Shaping an antibody Fv against a phage anti-repressor protein

A phenylalanine on one helix of our target, a phage anti-repressor protein, met both chains of the starting antibody Fv. Every structure and binding verdict here was computed from a model, not measured.

The target sequence was: MENQLMFNFEGESVRTVVKDNQTYFVGNEVAKILGYSNYRNAINNHAEDEDKLRTQIRYAGQLRNVTLINESGLYSLIFSSKLE

The starting Fv was: VH: DVQLQESGPSLVKPSQTLSLTCSVTGDSKNDPLWSWIRKFPGNRLEYMGFVLYNGITKYNPSLKSRISITRDTSKNQYYLDLNSVTTEDTATYYCANTNKDYWGQGTLVTVSA VL: DIVLTQSPATLSVTPGNSVSLSCRASQSVRRHLHWYQQKSHESPRLLIKYASTLASGIPSRFSGSGSGTDFTLSINSVETEDFGMYFCQQFKTGPVTFGGGTKLEIK

The two are predicted to dock like this:
């Protein structure tokens, strides 16, 4: 079972998940906070395959497919060449 | 147009807290990423940390429990607090949105008795 | 922390000549490396994004190359406005770190 931690502020949140002693972030939530218009494209364009993990997490009681990104993927989205 | 402006004291005594304000005006006030960076005498740059719009922060571990970056979205201001300063904290401090390459002009803070 | 070692520390050049500045990382940063310029009494300015992508408004005489641990900033036909400090910055792994800088000065 993957551990989930949530960071909430002003109604916006980014979940963190600990797996194999590494911290991951839910990629769509990071992309949303960073202001990308298309979350899936942002992750695919800016995060490397080795920094991503597709999995299911519990979201409001339902399991949903998500892409997790590690710290390197987080930095890639944060410091990409252009935010939209 | 976007303007970033650092304000705060230019002289701080050792063991005190250095507190700086970054005021942001213009079209970037909703941008999600705001950073503090400092330049020491001798031209060495240090990335101190950032705060995201939702309050997520990441700090340089070298500054660990001494640093706090906070924000007031109603005032569009971002704050740096650095506790327990020493003379080695003497530097020019910049606030920045590095993704858009927006930088304040920098403010020199001298730590001396 | 990932250490970025820039060489040479100082590079003297006559305007019109071309130069290359080196940045070496202590471990792979893939292509997660930016180059910044800082002239005296100015704030840093982004030159090169992601090792090789020219930032907006930067003259084409600047270019970047490399990946992994070895990176190069090249300036073709240095102009007098190019003198100043040059820093590489990695953002692959926290904390974000900068190199020690190369001072480009007139010969």
């Amino acid at each position: 079972m993957e551990n989930q931690l949530m960071f909430n502020f002003e109604g916006e949140s980014v979940r963190t998940v600990v797996k194999d002693n590494q911290t991951y972030f839910v990629g769509n939530e990071v992309a949303k906070i960073l202001g990308y218009s298309n979350y899936r494209n942002a992750i695919n364009n800016h995060a490397e395959d080795e920094d991503k993990l597709r999995t299911q997490i519990r979201y409001a009681g339902q399991l949903r497919n998500v892409t997790l990104i590690n710290e390197s993927g987080l930095y890639s989205l944060i410091f990409s060449s252009k935010l939209e | 147009d976007v303007q970033l402006q650092e304000s705060g004291p230019s002289l701080v005594k050792p063991s005190q807290t250095l507190s700086l304000t970054c005021s942001v005006t213009g079209d970037s006030k909703n941008d999600p990423l705001w950073s503090w960076i400092r330049k020491f005498p001798g031209n060495r740059l240090e990335y101190m940390g950032f705060v995201l719009y939702n309050g997520i922060t990441k700090y340089n571990p070298s500054l660990k429990s001494r640093i706090s970056i906070t924000r007031d979205t109603s005032k569009n201001q971002y704050y740096l607090d650095l506790n327990s300063v020493t003379t080695e904290d003497t530097a020019t401090y910049y606030c920045a949105n590095t993704n858009k390459d927006y930088w304040g002009q920098g403010t020199l803070v001298t730590v001396s008795a | 922390d990932i250490v970025l070692t820039q060489s040479p520390a100082t590079l003297s050049v006559t305007p019109g000549n071309s130069v290359s500045l080196s940045c070496r990382a202590s471990q792979s940063v893939r292509r997660h490396l930016h180059w910044y310029q800082q002239k005296s009494h100015e704030s840093p300015r982004l030159l090169i994004k992601y090792a090789s992508t020219l930032a907006s408004g930067i003259p084409s005489r600047f270019s970047g190359s490399g990946s992994g641990t070895d990176f190069t900033l090249s300036i073709n036909s240095v102009e007098t406005e190019d003198f100043g400090m040059y820093f590489c910055q990695q953002f692959k792994t926290g904390p974000v770190t900068f190199g020690g800088g190369t001072k480009l000065e007139i010969k």

Numbering runs sequentially along each chain; binder residues carry VH or VL, and unlabelled residues are the target's. That phenylalanine, F79, touched VH L33, VH Y47, VH F50, VL F91 and VL V96. Each mutant was made from the baseline, the best design so far, and compared with it.

Mutant 1 paired VH L52Q in CDR-H2 with VL F91L in CDR-L3. The leucine had grazed L34, and the phenylalanine had rested on F79. Predicted affinity was sharply reduced. No reliable pose emerged, so we could only suspect that a polar amide or a lost ring suited this greasy surface poorly.

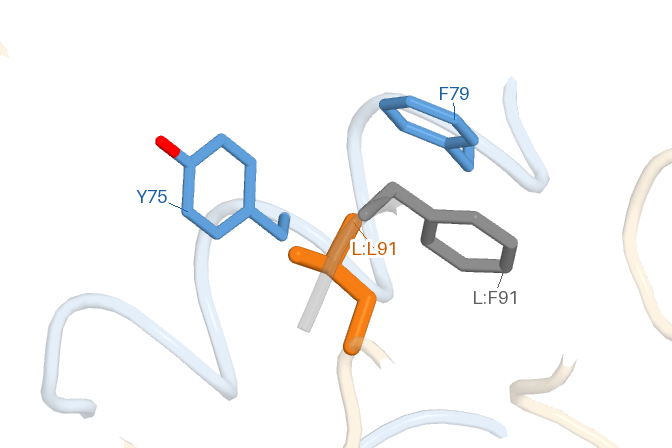
VL F91L near Y75 and F79, with the old side chain gray, the new one orange and target residues blue. Each close-up shows one of several predicted models, with close polar atoms joined by dashes; the discussion ignores those that don't recur across predictions.

Mutant 2 combined VL H32K in CDR-L1, where histidine had brushed S76, with VL F91I, again replacing the ring on F79. It was predicted to bind more favorably and became the baseline. The pose shifted: the lysine formed a salt bridge with D51, hydrogen-bonded to S72 and S76, and lay against E48, while isoleucine still covered F79. A positive charge plausibly suited this acidic patch, though neither swap was tested alone.

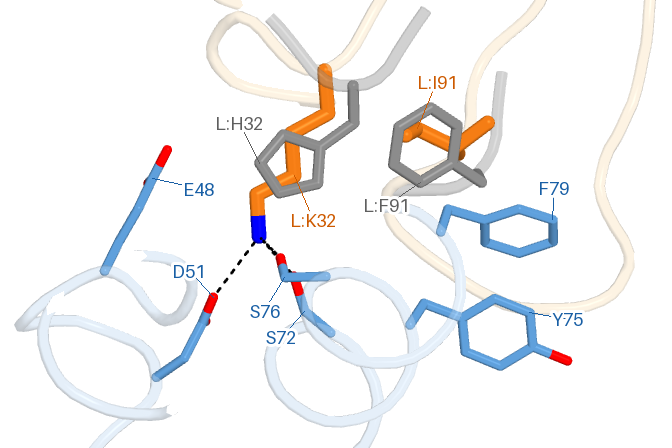
VL H32K and VL F91I with E48, D51, S72, Y75, S76 and F79.

Mutant 3 made two CDR-H2 swaps, VH F50I and VH G55R. The phenylalanine had leaned on I78, and the glycine had skimmed E10. Modelled binding was worse than the baseline's. In a shifted pose, isoleucine hardly reached I78, arginine only grazed F7, and VH L33 left F79. Thinner hydrophobic packing was a likely cost.

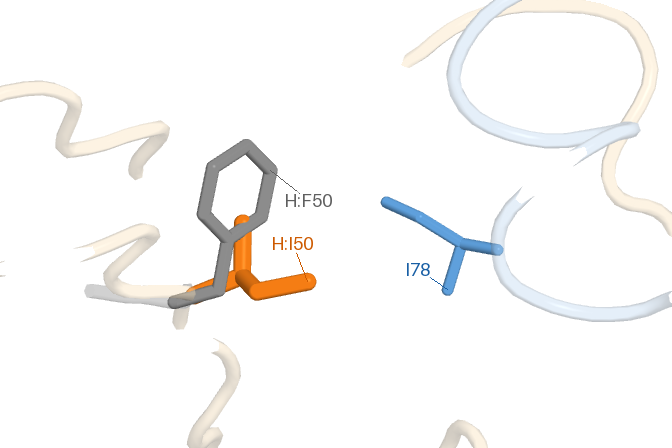
VH F50I beside I78, with the old binder overlaid on the new pose.

Mutant 4 carried VH L52M and, in CDR-L3, VL G94S. The leucine had lightly touched L34, and the glycine's backbone had hydrogen-bonded to E71. The prediction marked the pair as strongly affinity-reducing. The pose moved, methionine grazed I78, and serine met Y75 without the E71 bond, whose loss may have mattered.

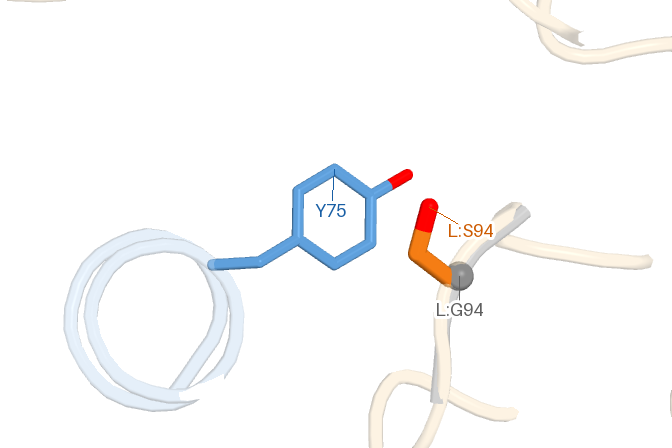
VL G94S beside Y75, with the old binder overlaid on the new pose.

Mutant 5 changed CDR-H3 with VH N99V and VH K100F. The asparagine had sat against F79, while the lysine had no lasting contact. Computed affinity fell. Phenylalanine took over on F79 and valine moved to K82, but VH P32 lost S81 and VH K58 lost Y75. The added ring perhaps could not repay those losses.

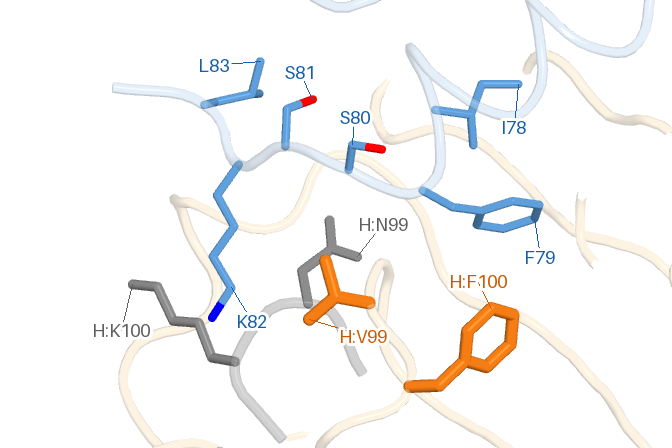
VH N99V and VH K100F with the target stretch from I78 to L83.

Mutant 6 brought VL T93D and VL G94Y into CDR-L3. The threonine had grazed E71, to which the glycine's backbone was bonded. In the modelled complex, it bound far less favorably. Tyrosine reached Y75 and F79, but the pose shifted, the backbone bond vanished, and aspartate held no stable contact. A carboxylate so near E71 may have been repelled.

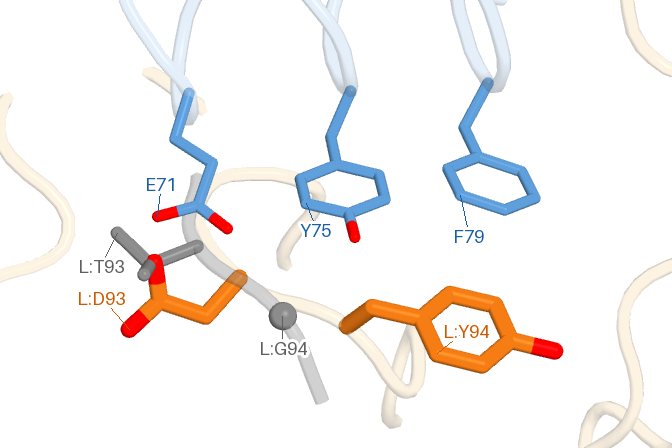
VL G94Y and VL T93D with E71, Y75 and F79.

Mutant 7 joined VH K58M in CDR-H2 to VL T93I. The lysine had lain on Y75, and the threonine had just reached E71. Predicted binding was better, making this the baseline. Methionine settled on F7, and isoleucine on E71 and S72. VH T57 gained a backbone-to-backbone hydrogen bond with N8, and VL K32 a salt bridge with E48. Both nonpolar replacements probably fitted their surroundings more closely.

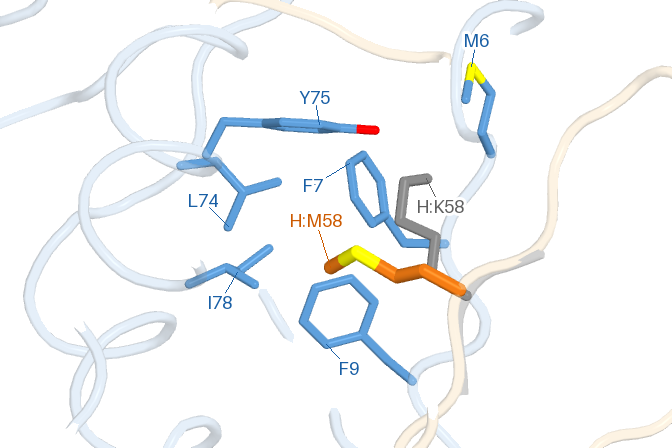
VH K58M with M6, F7, F9, L74, Y75 and I78.

Mutant 8 introduced VH L33N in CDR-H1 and VH N99H, replacing two residues that had pressed on F79. The computed verdict was strongly affinity-reducing. The new asparagine hydrogen-bonded to the I78 backbone, histidine moved to S81, and VL K32 lost its E48 salt bridge. A polar bond was apparently a poor trade for nonpolar cover on F79.

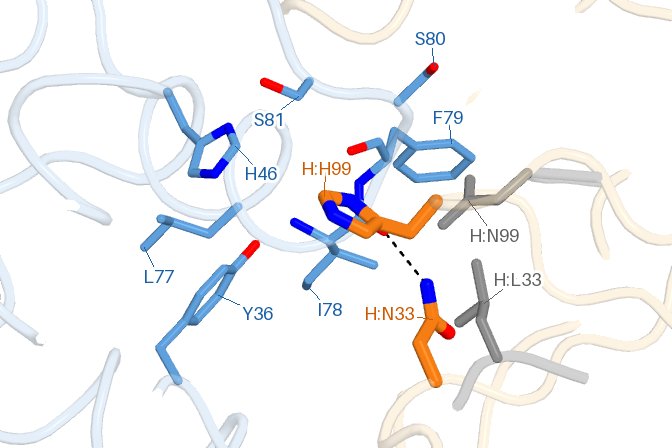
VH N99H and VH L33N with Y36, H46 and L77 through S81.

Mutant 9 paired VH Y53F with the reversion VH M58K, both in CDR-H2. The tyrosine had skimmed G35, and the methionine had rested on F7. Expected affinity dropped steeply, and the model found no trustworthy pose. Earlier baselines had docked with that lysine, so its return hardly explained the whole loss; the missing hydroxyl may have contributed.

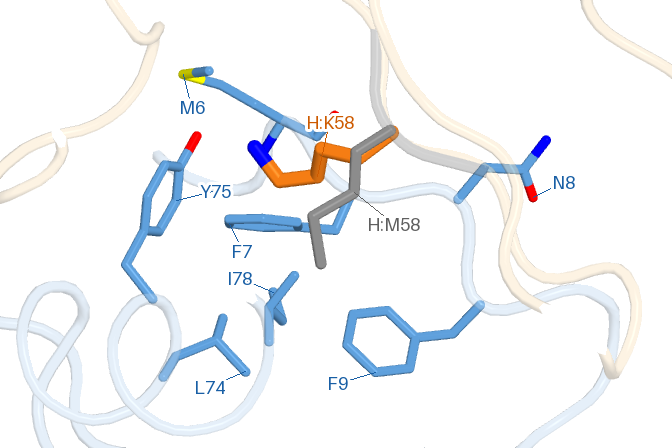
VH M58K overlaid on the baseline pose, with M6 through F9, L74, Y75 and I78.

Mutant 10 made the CDR-L3 swaps VL G94N and VL V96F. The glycine's backbone had bonded to E71 and Y75, and the valine had touched Y75 and F79. The mutant was predicted to bind more favorably and took over as baseline. Asparagine kept the E71 bond and leaned on Y75, while phenylalanine spanned Y75 and F79, presumably covering those rings more fully than valine had.

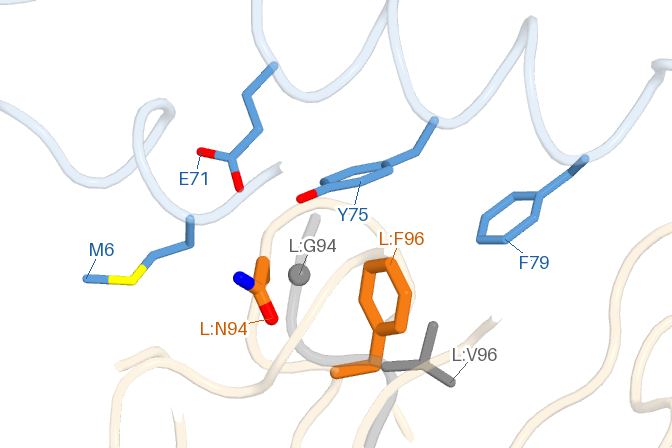
VL G94N and VL V96F with M6, E71, Y75 and F79.

Mutant 11 combined VH N99H with VL N94G. The VH asparagine had by now hydrogen-bonded to the F79 backbone, and the VL asparagine had engaged E71 and Y75. Modelled binding was on par with the baseline, which stayed. Histidine only grazed F79, while glycine preserved the E71 bond. This suggested that VL V96F had supplied the previous gain, and that VH L33N had been the costlier swap in mutant 8.

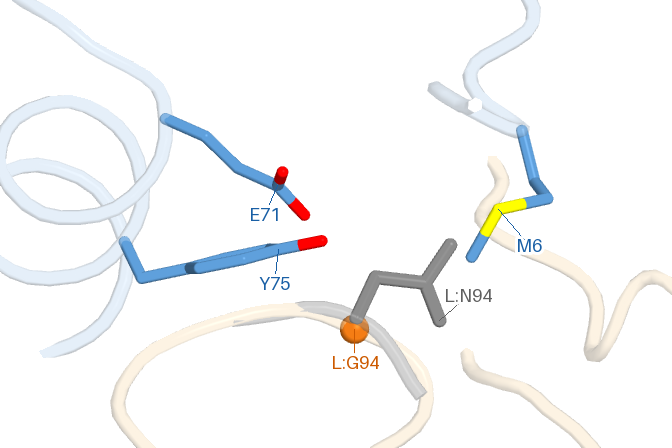
VL N94G with M6, E71 and Y75.

Mutant 12 revisited VH L33N alongside VH I56V in CDR-H2. The leucine had covered F79, and the isoleucine had bridged F9 and I33. The pair was predicted to be affinity-reducing. Asparagine scarcely touched F79, and the shorter valine kept F9 but lost I33. Each swap gave up hydrophobic contact, so either could have been responsible.

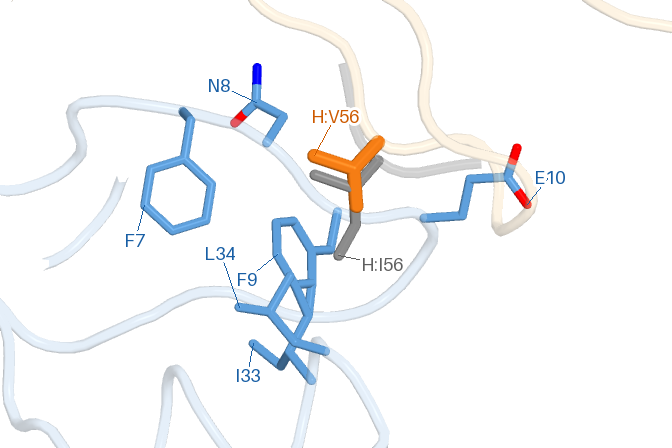
VH I56V with F7 through E10, I33 and L34.

Mutant 13 carried VH F50Y and, in CDR-L1, VL R30I. The phenylalanine had rested on I78; the arginine had formed salt bridges with E48, E50 and D51 and a hydrogen bond with S72. Computed affinity was greatly reduced, with no dependable pose. Removing the charge facing that acidic cluster seemed the likelier cause, although a hydroxyl beside I78 could also have hurt.

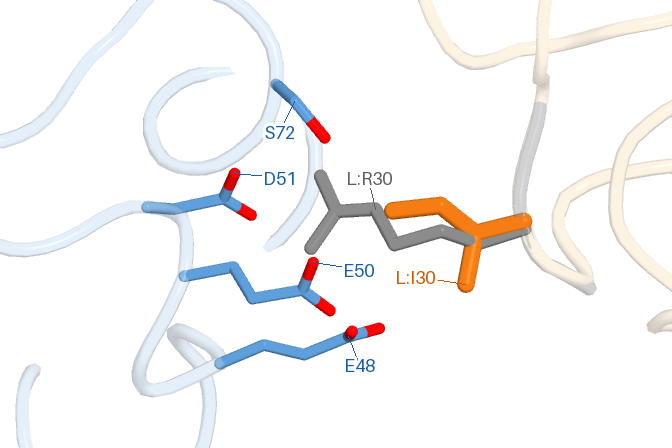
VL R30I overlaid on the baseline pose, with E48, E50, D51 and S72.

Mutant 14 paired VH N99H with VL F96V. The asparagine had bonded to the F79 backbone, and the phenylalanine had spanned Y75 and F79. In the modelled complex, it bound much less favorably. Histidine kept the backbone bond and touched S80, but valine reached only Y75, and VL K32 lost its E48 salt bridge. Since mutant 11 had tolerated this histidine, the missing ring was the probable cause.

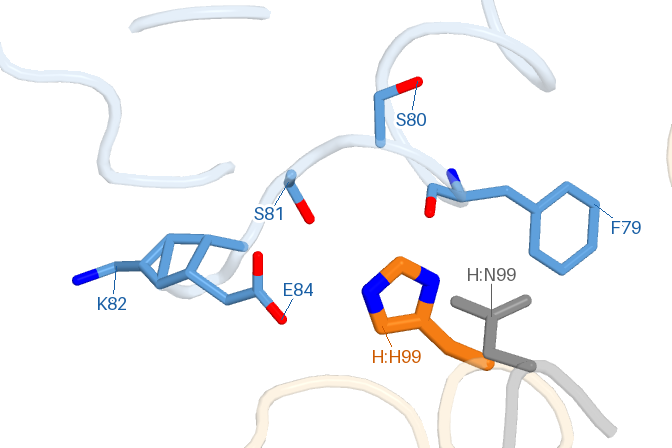
VH N99H with F79, S80, S81, K82 and E84.

Mutant 15 combined VH N54T in CDR-H2 with VL N94G. The VH asparagine had hydrogen-bonded to the I33 backbone, and the VL asparagine had met E71 and Y75. Predicted binding roughly matched the baseline, which was retained. Threonine merely brushed E10 and I33, and glycine again held the E71 bond, so both amides seemed dispensable.

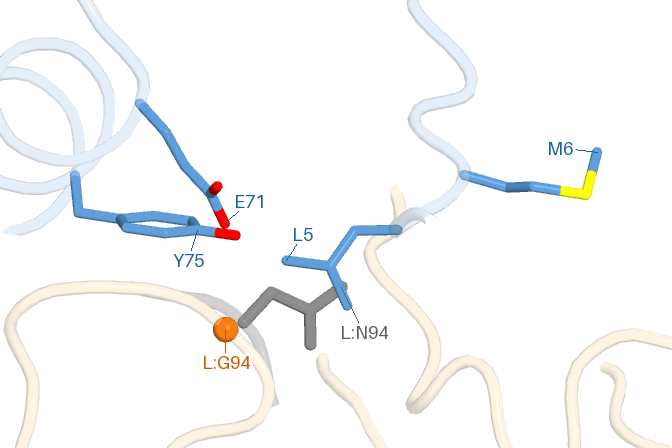
VL N94G with L5, M6, E71 and Y75.

The overall best was mutant 10, carrying VH K58M and VL H32K, F91I, T93I, G94N and V96F. It was predicted to bind far better than the start, with moderate confidence in the modelled interface.

Its sequence was: VH: DVQLQESGPSLVKPSQTLSLTCSVTGDSKNDPLWSWIRKFPGNRLEYMGFVLYNGITMYNPSLKSRISITRDTSKNQYYLDLNSVTTEDTATYYCANTNKDYWGQGTLVTVSA VL: DIVLTQSPATLSVTPGNSVSLSCRASQSVRRKLHWYQQKSHESPRLLIKYASTLASGIPSRFSGSGSGTDFTLSINSVETEDFGMYFCQQIKINPFTFGGGTKLEIK

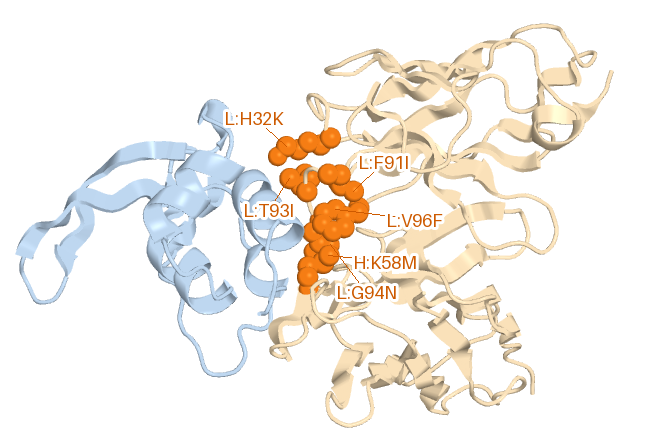
The whole final complex, with the target pale blue, the binder pale orange and side chains changed from the start as orange spheres.

So what did this target want? The predictions favored nonpolar cover over Y75, I78 and F79: phenylalanines at VL 96 and VH 50, leucines at VH 33 and VH 52, and isoleucine at VL 91. They favored VH M58 and VH I56 against F7, F9 and I33, and the positive charges of VL R30 and VL K32 facing the E48, E50 and D51 cluster. Beside E71, they favored isoleucine at VL 93 and a backbone hydrogen bond from VL 94, which glycine or asparagine supplied.

They disfavored designs that shrank the hydrophobic contacts or made them polar, removed the charge at VL 30, or placed an acid beside E71. Because swaps always came in pairs, these preferences remained inferences, with the ring at VL 96 the best supported.